Editing a nanobody against a bacterial nucleotidyltransferase domain

The starting design was a 123-residue nanobody lying along a helix of its target, a nucleotidyltransferase domain-containing protein from Bacillaceae.

Target sequence: MYGLSQYSKGELTSIIMSHIDETLDDFDLDIKKIAIIGSRLYGNFHAESDLDIVIEYSGTEREDDVFHNLMEEPLYIDHIKVDFLPYWDLNGEGIGNRKHIVLFDDSYHYY

Starting nanobody: QVQLVETGGGLVQAGGSLRLSCVASGGTSSITAMGWFRQAPGKERDFVAGISIKKGRTYYQDSVKGRFTISRDNAKNTVYLQMNSLKPEDTAVYYCKAIKRSPDSPREVSSVWGRGTLVTVSS

Predicted starting complex, target first:
Amino acid sequence: MYGLSQYSKGELTSIIMSHIDETLDDFDLDIKKIAIIGSRLYGNFHAESDLDIVIEYSGTEREDDVFHNLMEEPLYIDHIKVDFLPYWDLNGEGIGNRKHIVLFDDSYHYY
Amino acid sequence: QVQLVETGGGLVQAGGSLRLSCVASGGTSSITAMGWFRQAPGKERDFVAGISIKKGRTYYQDSVKGRFTISRDNAKNTVYLQMNSLKPEDTAVYYCKAIKRSPDSPREVSSVWGRGTLVTVSS
């Protein structure tokens, strides 16, 4: 991953999960998948481009409430802003046909 | 300033077990996650397992799932790695890592590494 190649998938997952745990502490949600999308997966991104992260979750929380709370508490990794794109898993697959790198996938183990 | 000290490394036969410990000290309230990485000779440092501090979510590299278990004792600021069914390919220096909020910019995170502990698995 350009601009963050010193970080492993596991390290990025840990950073993102700890941020979600702190920011959405009071929310009733369960993270099912985390993936990288956006311009950093293509050869034409700028070094200062945001890191776009899809979060697929289950639970009772509305997507716009999750989005708003994550945007109110931004996360930076090596001065790169992380842009979160939350998708409730019952609305379908949020990644769709986009190029992506899966960081975390718990979608077939726990209910 | 956060400091991490690993213990529990050593020599073990394949199929055996070891438990690694990582004690965190200094400014530990800023720690949001801890984990284990390993570096085999001639290889890059690779992720092994991680745990978030607040909710205790755990993450594992696929090659260690089912064999290794990460856990934390919050009262002791200690993270453990229980390693079972060890294989020669698990031989490496194991490093503890903490992710913490930067004091000047709390929305920025940074990493703190331990000194490492050697694990050797003989066939």

Residues are numbered sequentially along each chain, not by an antibody scheme. All structures and effects on binding described here came from computation, not experiment.

The binder's framework residues Phe37 and Phe47 rested on the target's Glu11 and Gly10, at one end of the helix. CDR1 touched the target's Ser18 and Glu22, while CDR2 ran from Thr13 to the acidic patch around Asp21 and Asp25. CDR3 met both the helix and a separate target stretch from Glu72 to His79. Each round made one edit to the template, meaning the best binder so far.

Round 1 put aspartate in place of Glu108, a CDR3 residue that packed on the target's Tyr76 and His79 and hydrogen-bonded to the backbone of Asp78 and His79. The edit probably left the binder holding less tightly. No reliable pose emerged, so there were no contacts to explain the loss.

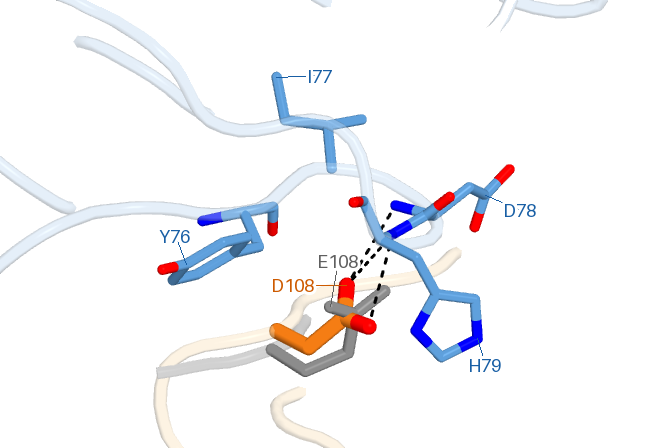
Aspartate in place of Glu108 near the target's Tyr76, Asp78 and His79, with the old side chain gray, the new one orange and target residues blue. Only one of the repeated predictions is pictured each time, with dashes for its possible hydrogen bonds; the text counts only contacts that most of the models share.

Round 2 tried arginine in place of Tyr59, which lay in CDR2 against the target's Thr13, Ser14, Met17 and Phe104. For this edit, predicted binding ended up worse, and the binder could not be placed with confidence. A flexible, charged side chain may have been a poor substitute for a ring on this uncharged patch.

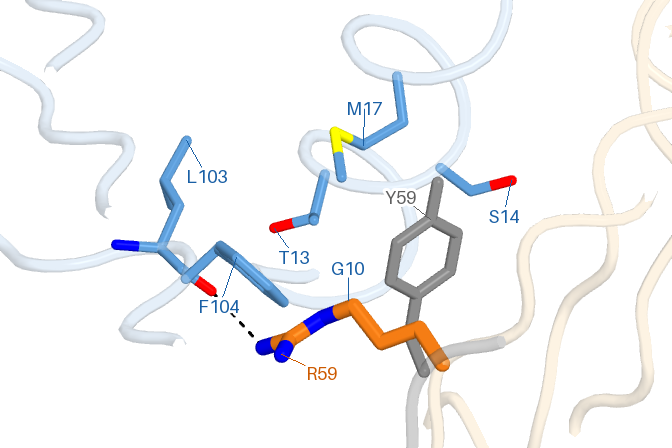
Arginine in place of Tyr59, with the target's Thr13, Ser14, Met17 and Phe104.

Round 3 introduced arginine in place of Lys97, a CDR3 residue that formed a salt bridge with the target's Glu11. Predicted affinity went up, and this design became the template. Arg97 hydrogen-bonded to the target's Ser14, suggesting that its longer reach and broader hydrogen-bonding group suited the helix.

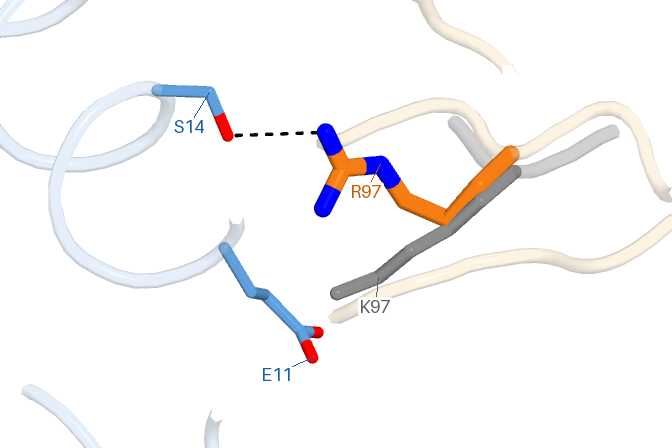
Arginine in place of Lys97, with the target's Glu11 and Ser14.

Round 4 placed lysine in place of Glu108, which still contacted the target's Tyr76, Asp78 and His79. This probably left the binder holding far less tightly, and no dependable pose was found. A positive charge might seem a natural partner for the target's Asp78, but lysine cannot accept hydrogen bonds from a backbone as glutamate can, which may have mattered more.

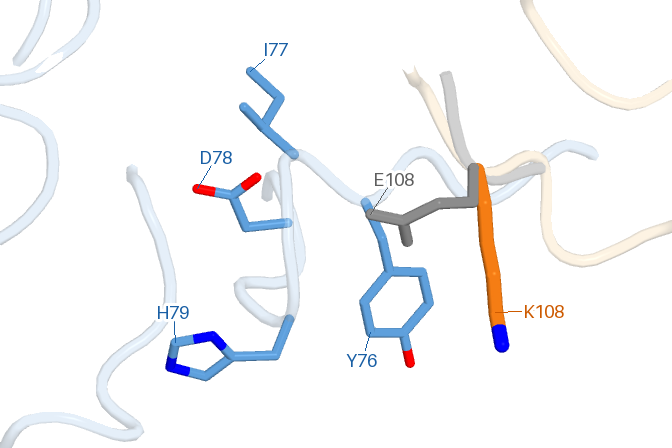
Lysine in place of Glu108, with the target's Tyr76, Asp78 and His79.

Round 5 used lysine in place of Arg101, the CDR3 residue paired with the target's Glu22. Here the binder ended up binding worse in the prediction. Lys101 kept the salt bridge and added packing and a hydrogen bond to the target's His19, while contacts elsewhere shifted both ways. These changes offered no clear reason for the decline.

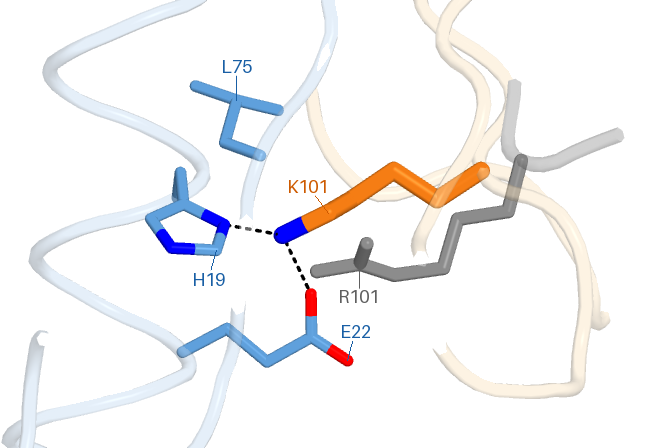
Lysine in place of Arg101, with the target's His19 and Glu22.

Round 6 tested serine in place of Arg107, which packed on the target's Pro74 from CDR3 and made a backbone-to-backbone hydrogen bond with Tyr76. Predicted affinity stayed about level, and the template was unchanged. Ser107 kept both interactions, packed on the target's Tyr76 and hydrogen-bonded to the Pro74 backbone. The main chain seemed to matter more here than the long side chain.

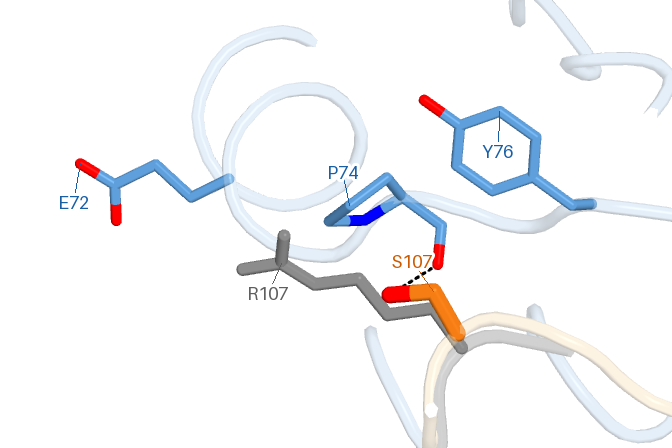
Serine in place of Arg107, with the target's Glu72, Pro74 and Tyr76.

Round 7 put alanine in place of Arg101, the partner of the target's Glu22. The edit probably loosened binding. Ala101 made no lasting contact, and the binder's Glu108 lost its hydrogen bonds to the target backbone, although the binder's Lys54 now paired with Glu22. Since lysine had kept the salt bridge at 101 and also fared worse, charge alone could not explain this position.

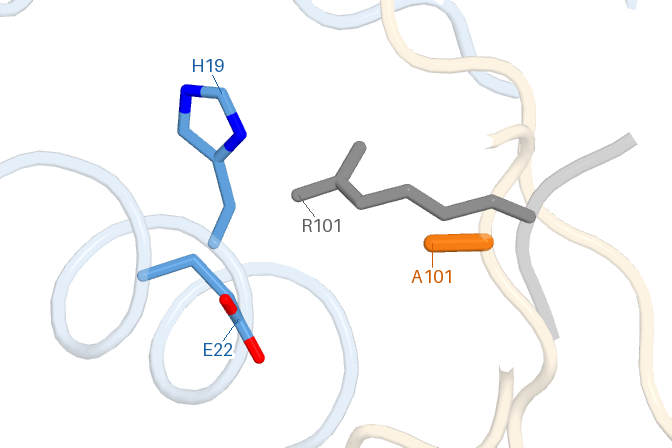
Alanine in place of Arg101, with the target's His19 and Glu22.

Round 8 tried glycine in place of Tyr59, then resting on the target's Ser14, Met17 and Phe104. With this edit, modelled binding ended up worse. Gly59 had no persistent contact, and the nearby binder residues Lys55 and Arg57 each lost some of their hold. Removing the ring likely left this patch uncovered and CDR2 less well supported.

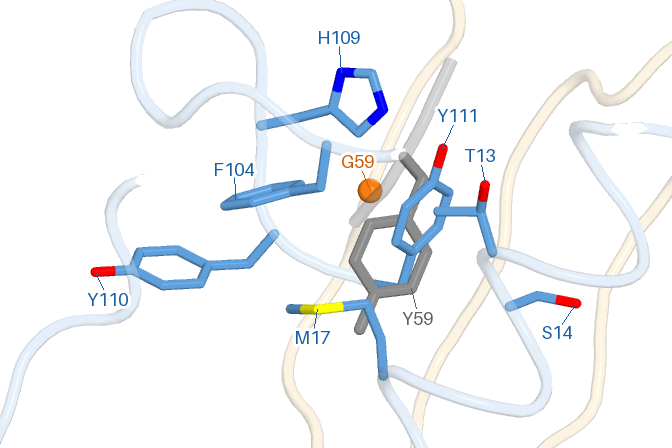
Glycine in place of Tyr59, with the target's Ser14, Met17 and Phe104.

Round 9 introduced aspartate in place of Arg101, reversing the charge that faced the target's Glu22. Predicted affinity was roughly flat, so the template stayed. Asp101 made no stable contact and the binder adopted a different pose, so the tie did not show that an acid fitted the original arrangement.

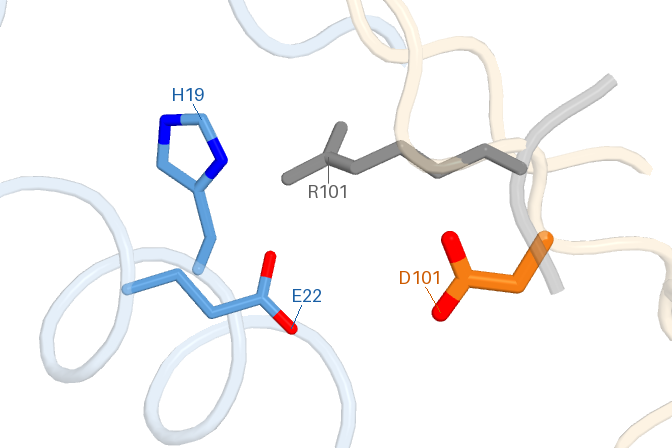
Aspartate in place of Arg101, with the target's His19 and Glu22.

Round 10 tested lysine in place of Tyr59, over the target's Ser14, Met17 and Phe104. This probably left binding much weaker, and no trustworthy pose resulted. As with arginine, a long, positively charged chain seemed unsuited to the methionine and phenylalanine surface.

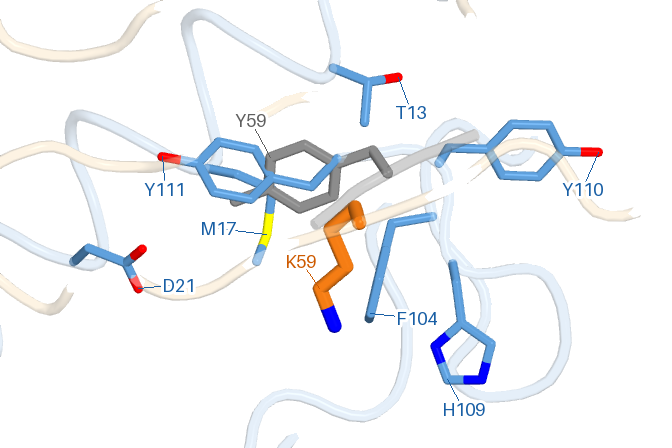
Lysine in place of Tyr59, with the target's Thr13, Met17 and Phe104.

Round 11 used glutamine in place of Arg57, a CDR2 residue that packed on the target's Met17 and Asp21 and formed a salt bridge with Asp21. The binder ended up with far worse predicted binding and no convincing pose. Glutamine is shorter and neutral, so it presumably could not both cover the methionine and pair with the acid.

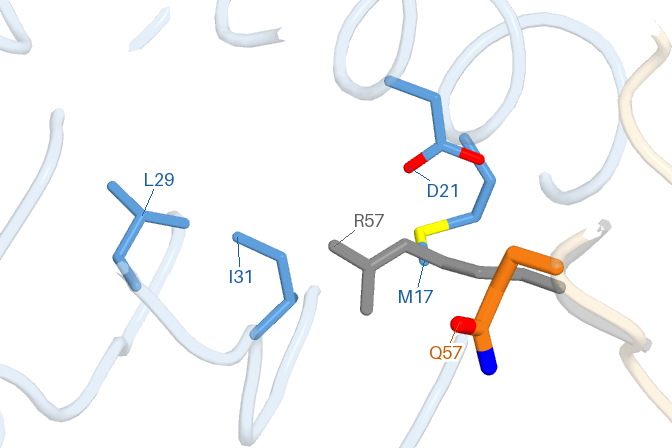
Glutamine in place of Arg57, with the target's Met17, Asp21, Leu29 and Ile31.

Round 12 put histidine in place of Tyr59, which covered the target's Ser14, Met17 and Phe104. Predicted affinity rose, and the edit joined Arg97 in the template. His59 packed on the target's Gly10, Thr13 and Ser14, hydrogen-bonding to the Ser14 side chain and the backbone of Gly10 and Ser14. A compact polar ring apparently preserved the flat packing that arginine, lysine and glycine lacked while adding hydrogen bonds to the helix.

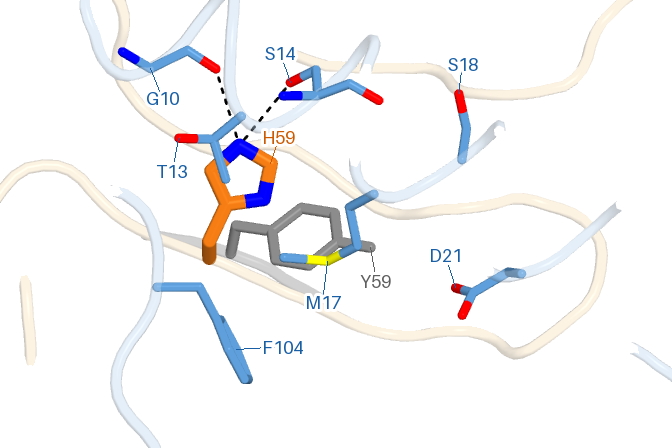
Histidine in place of Tyr59, with the target's Gly10, Thr13, Ser14 and Met17.

Round 13 tried threonine in place of Ser52, a CDR2 residue that touched the target's Ser18 and hydrogen-bonded to Asp21. The edit probably tightened binding and was carried forward. Thr52 kept those contacts and also packed on the target's Met17 and Asp21, while the binder's Lys54 and Lys55 gained contacts with Asp21. The added methyl group likely filled a small gap without sacrificing the hydroxyl.

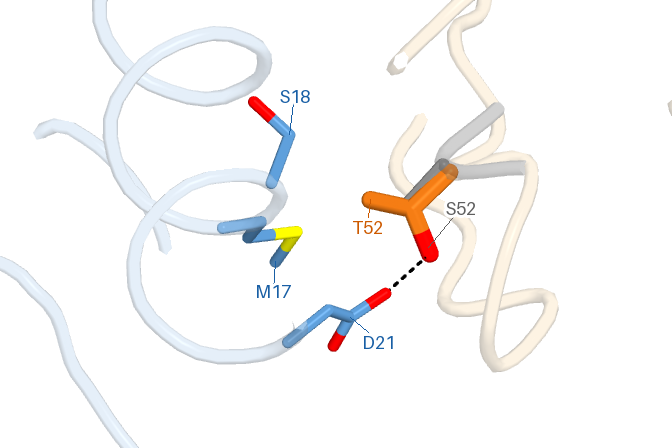
Threonine in place of Ser52, with the target's Met17, Ser18 and Asp21.

Round 14 introduced isoleucine in place of Pro106, a CDR3 residue with no consistent target contact. The binder ended up predicted to bind about as well as before, and the edit was not kept. Ile106 only grazed the target's Glu73, which presumably gave a hydrophobic side chain little to bury.

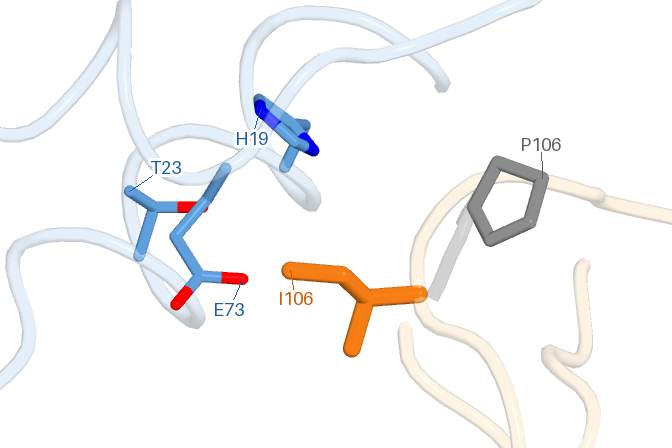
Isoleucine in place of Pro106 near the target's His19, Thr23 and Glu73, with the old binder laid onto the new pose.

Round 15 returned to aspartate in place of Glu108, which now packed on the target's Tyr76 and His79 and hydrogen-bonded to His79. Predicted affinity held about steady, and glutamate stayed. Asp108 packed on the target's Tyr76 and Ile77 and hydrogen-bonded to His79 and the backbone of Asp78 and His79. The contrast with round 1 suggested that the cost of a shorter acid depended on the rest of the interface.

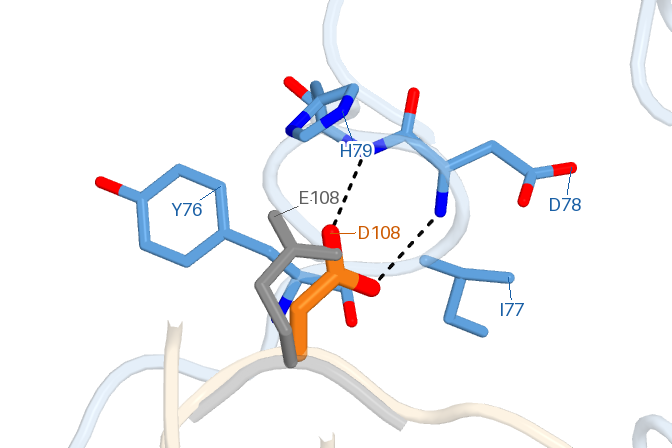
Aspartate in place of Glu108, with the target's Tyr76, Ile77, Asp78 and His79.

Round 16 tested valine in place of Ala33, a CDR1 residue that lightly brushed the target's Ser14 and Ser18. This probably left the binder holding less tightly. Val33 packed on the target's Ser14, but the binder's Lys54 lost its salt bridge to Glu22, and Lys55 traded backbone contacts at Leu24 and Phe27 for a salt bridge with Asp25. The extra bulk may have nudged CDR2 out of position.

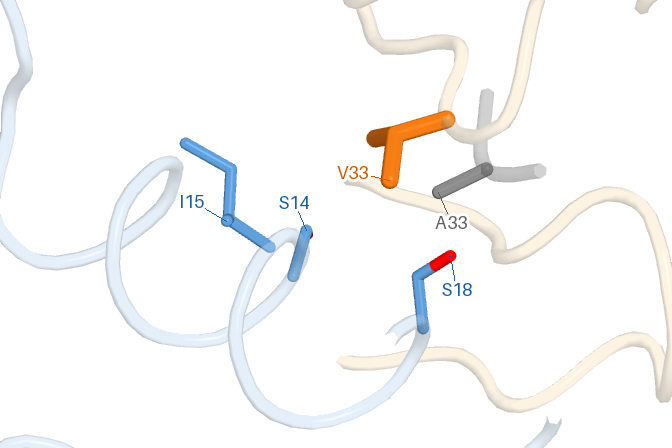
Valine in place of Ala33, with the target's Ser14, Ile15 and Ser18.

Round 17 used valine in place of Thr28, a CDR1 residue that did not regularly touch the target. Modelled binding ended up much the same, and the template stood. Val28 also stayed clear of the target, which likely explained the lack of effect.

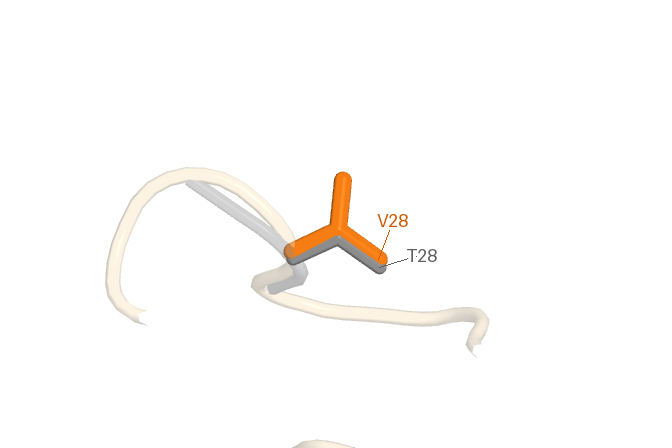
Valine in place of Thr28, with no target residue close enough to be drawn.

Round 18 put valine in place of Thr32, which hydrogen-bonded from CDR1 to the target's Ser18 and packed on Glu22. Predicted affinity remained about level, and threonine was retained. Val32 packed on the target's Ser18, so a similarly shaped side chain seemed able to compensate for the missing hydroxyl.

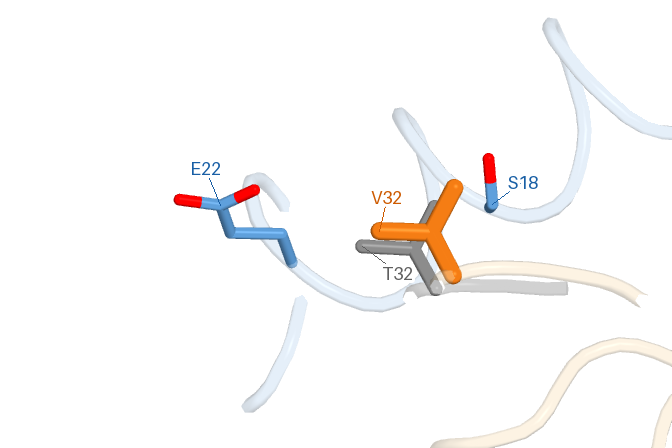
Valine in place of Thr32, with the target's Ser18 and Glu22.

The best design was the template from round 13, carrying arginine in place of Lys97, histidine in place of Tyr59 and threonine in place of Ser52. It had a confidently modelled interface and was predicted to bind far better than the start.

Final nanobody: QVQLVETGGGLVQAGGSLRLSCVASGGTSSITAMGWFRQAPGKERDFVAGITIKKGRTHYQDSVKGRFTISRDNAKNTVYLQMNSLKPEDTAVYYCRAIKRSPDSPREVSSVWGRGTLVTVSS

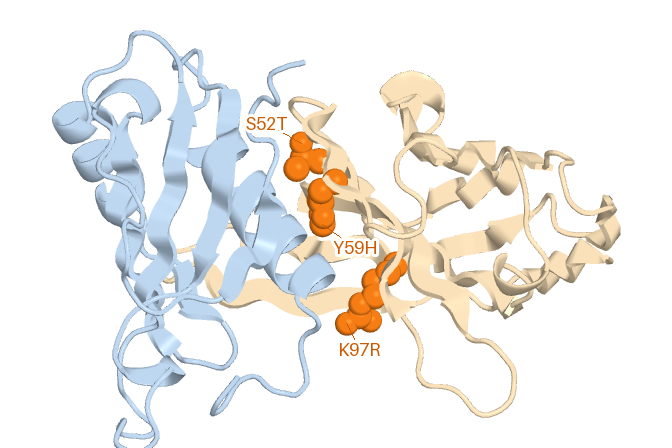
The whole final complex, with the target pale blue, the binder pale orange and the side chains that differ from the start as orange spheres.

The predictions favored a binder fitted closely to the target helix from Gly10 to Glu22. They preferred a ring at binder position 59, best of all histidine, over the target's Thr13, Ser14, Met17 and Phe104. They also favored arginine at 97 near Glu11 and Ser14, threonine at 52 against Met17, Ser18 and Asp21, and arginine at 57 spanning Met17 and Asp21. The binder's Lys54 and Lys55 met the acidic end of the helix and the loop beyond, but were never varied.

In the binder's CDR3, the predictions favored an acid at 108 beside the target's Tyr76 and His79, with glutamate the safer choice. Arginine was not bettered at 101, for reasons that remained unclear. Binder positions 28, 32, 106 and 107 tolerated the edits tried. The choices to avoid, by these predictions, were glycine or a long positive chain at 59, glutamine at 57, lysine at 108, lysine or alanine at 101, and the added bulk of valine at 33.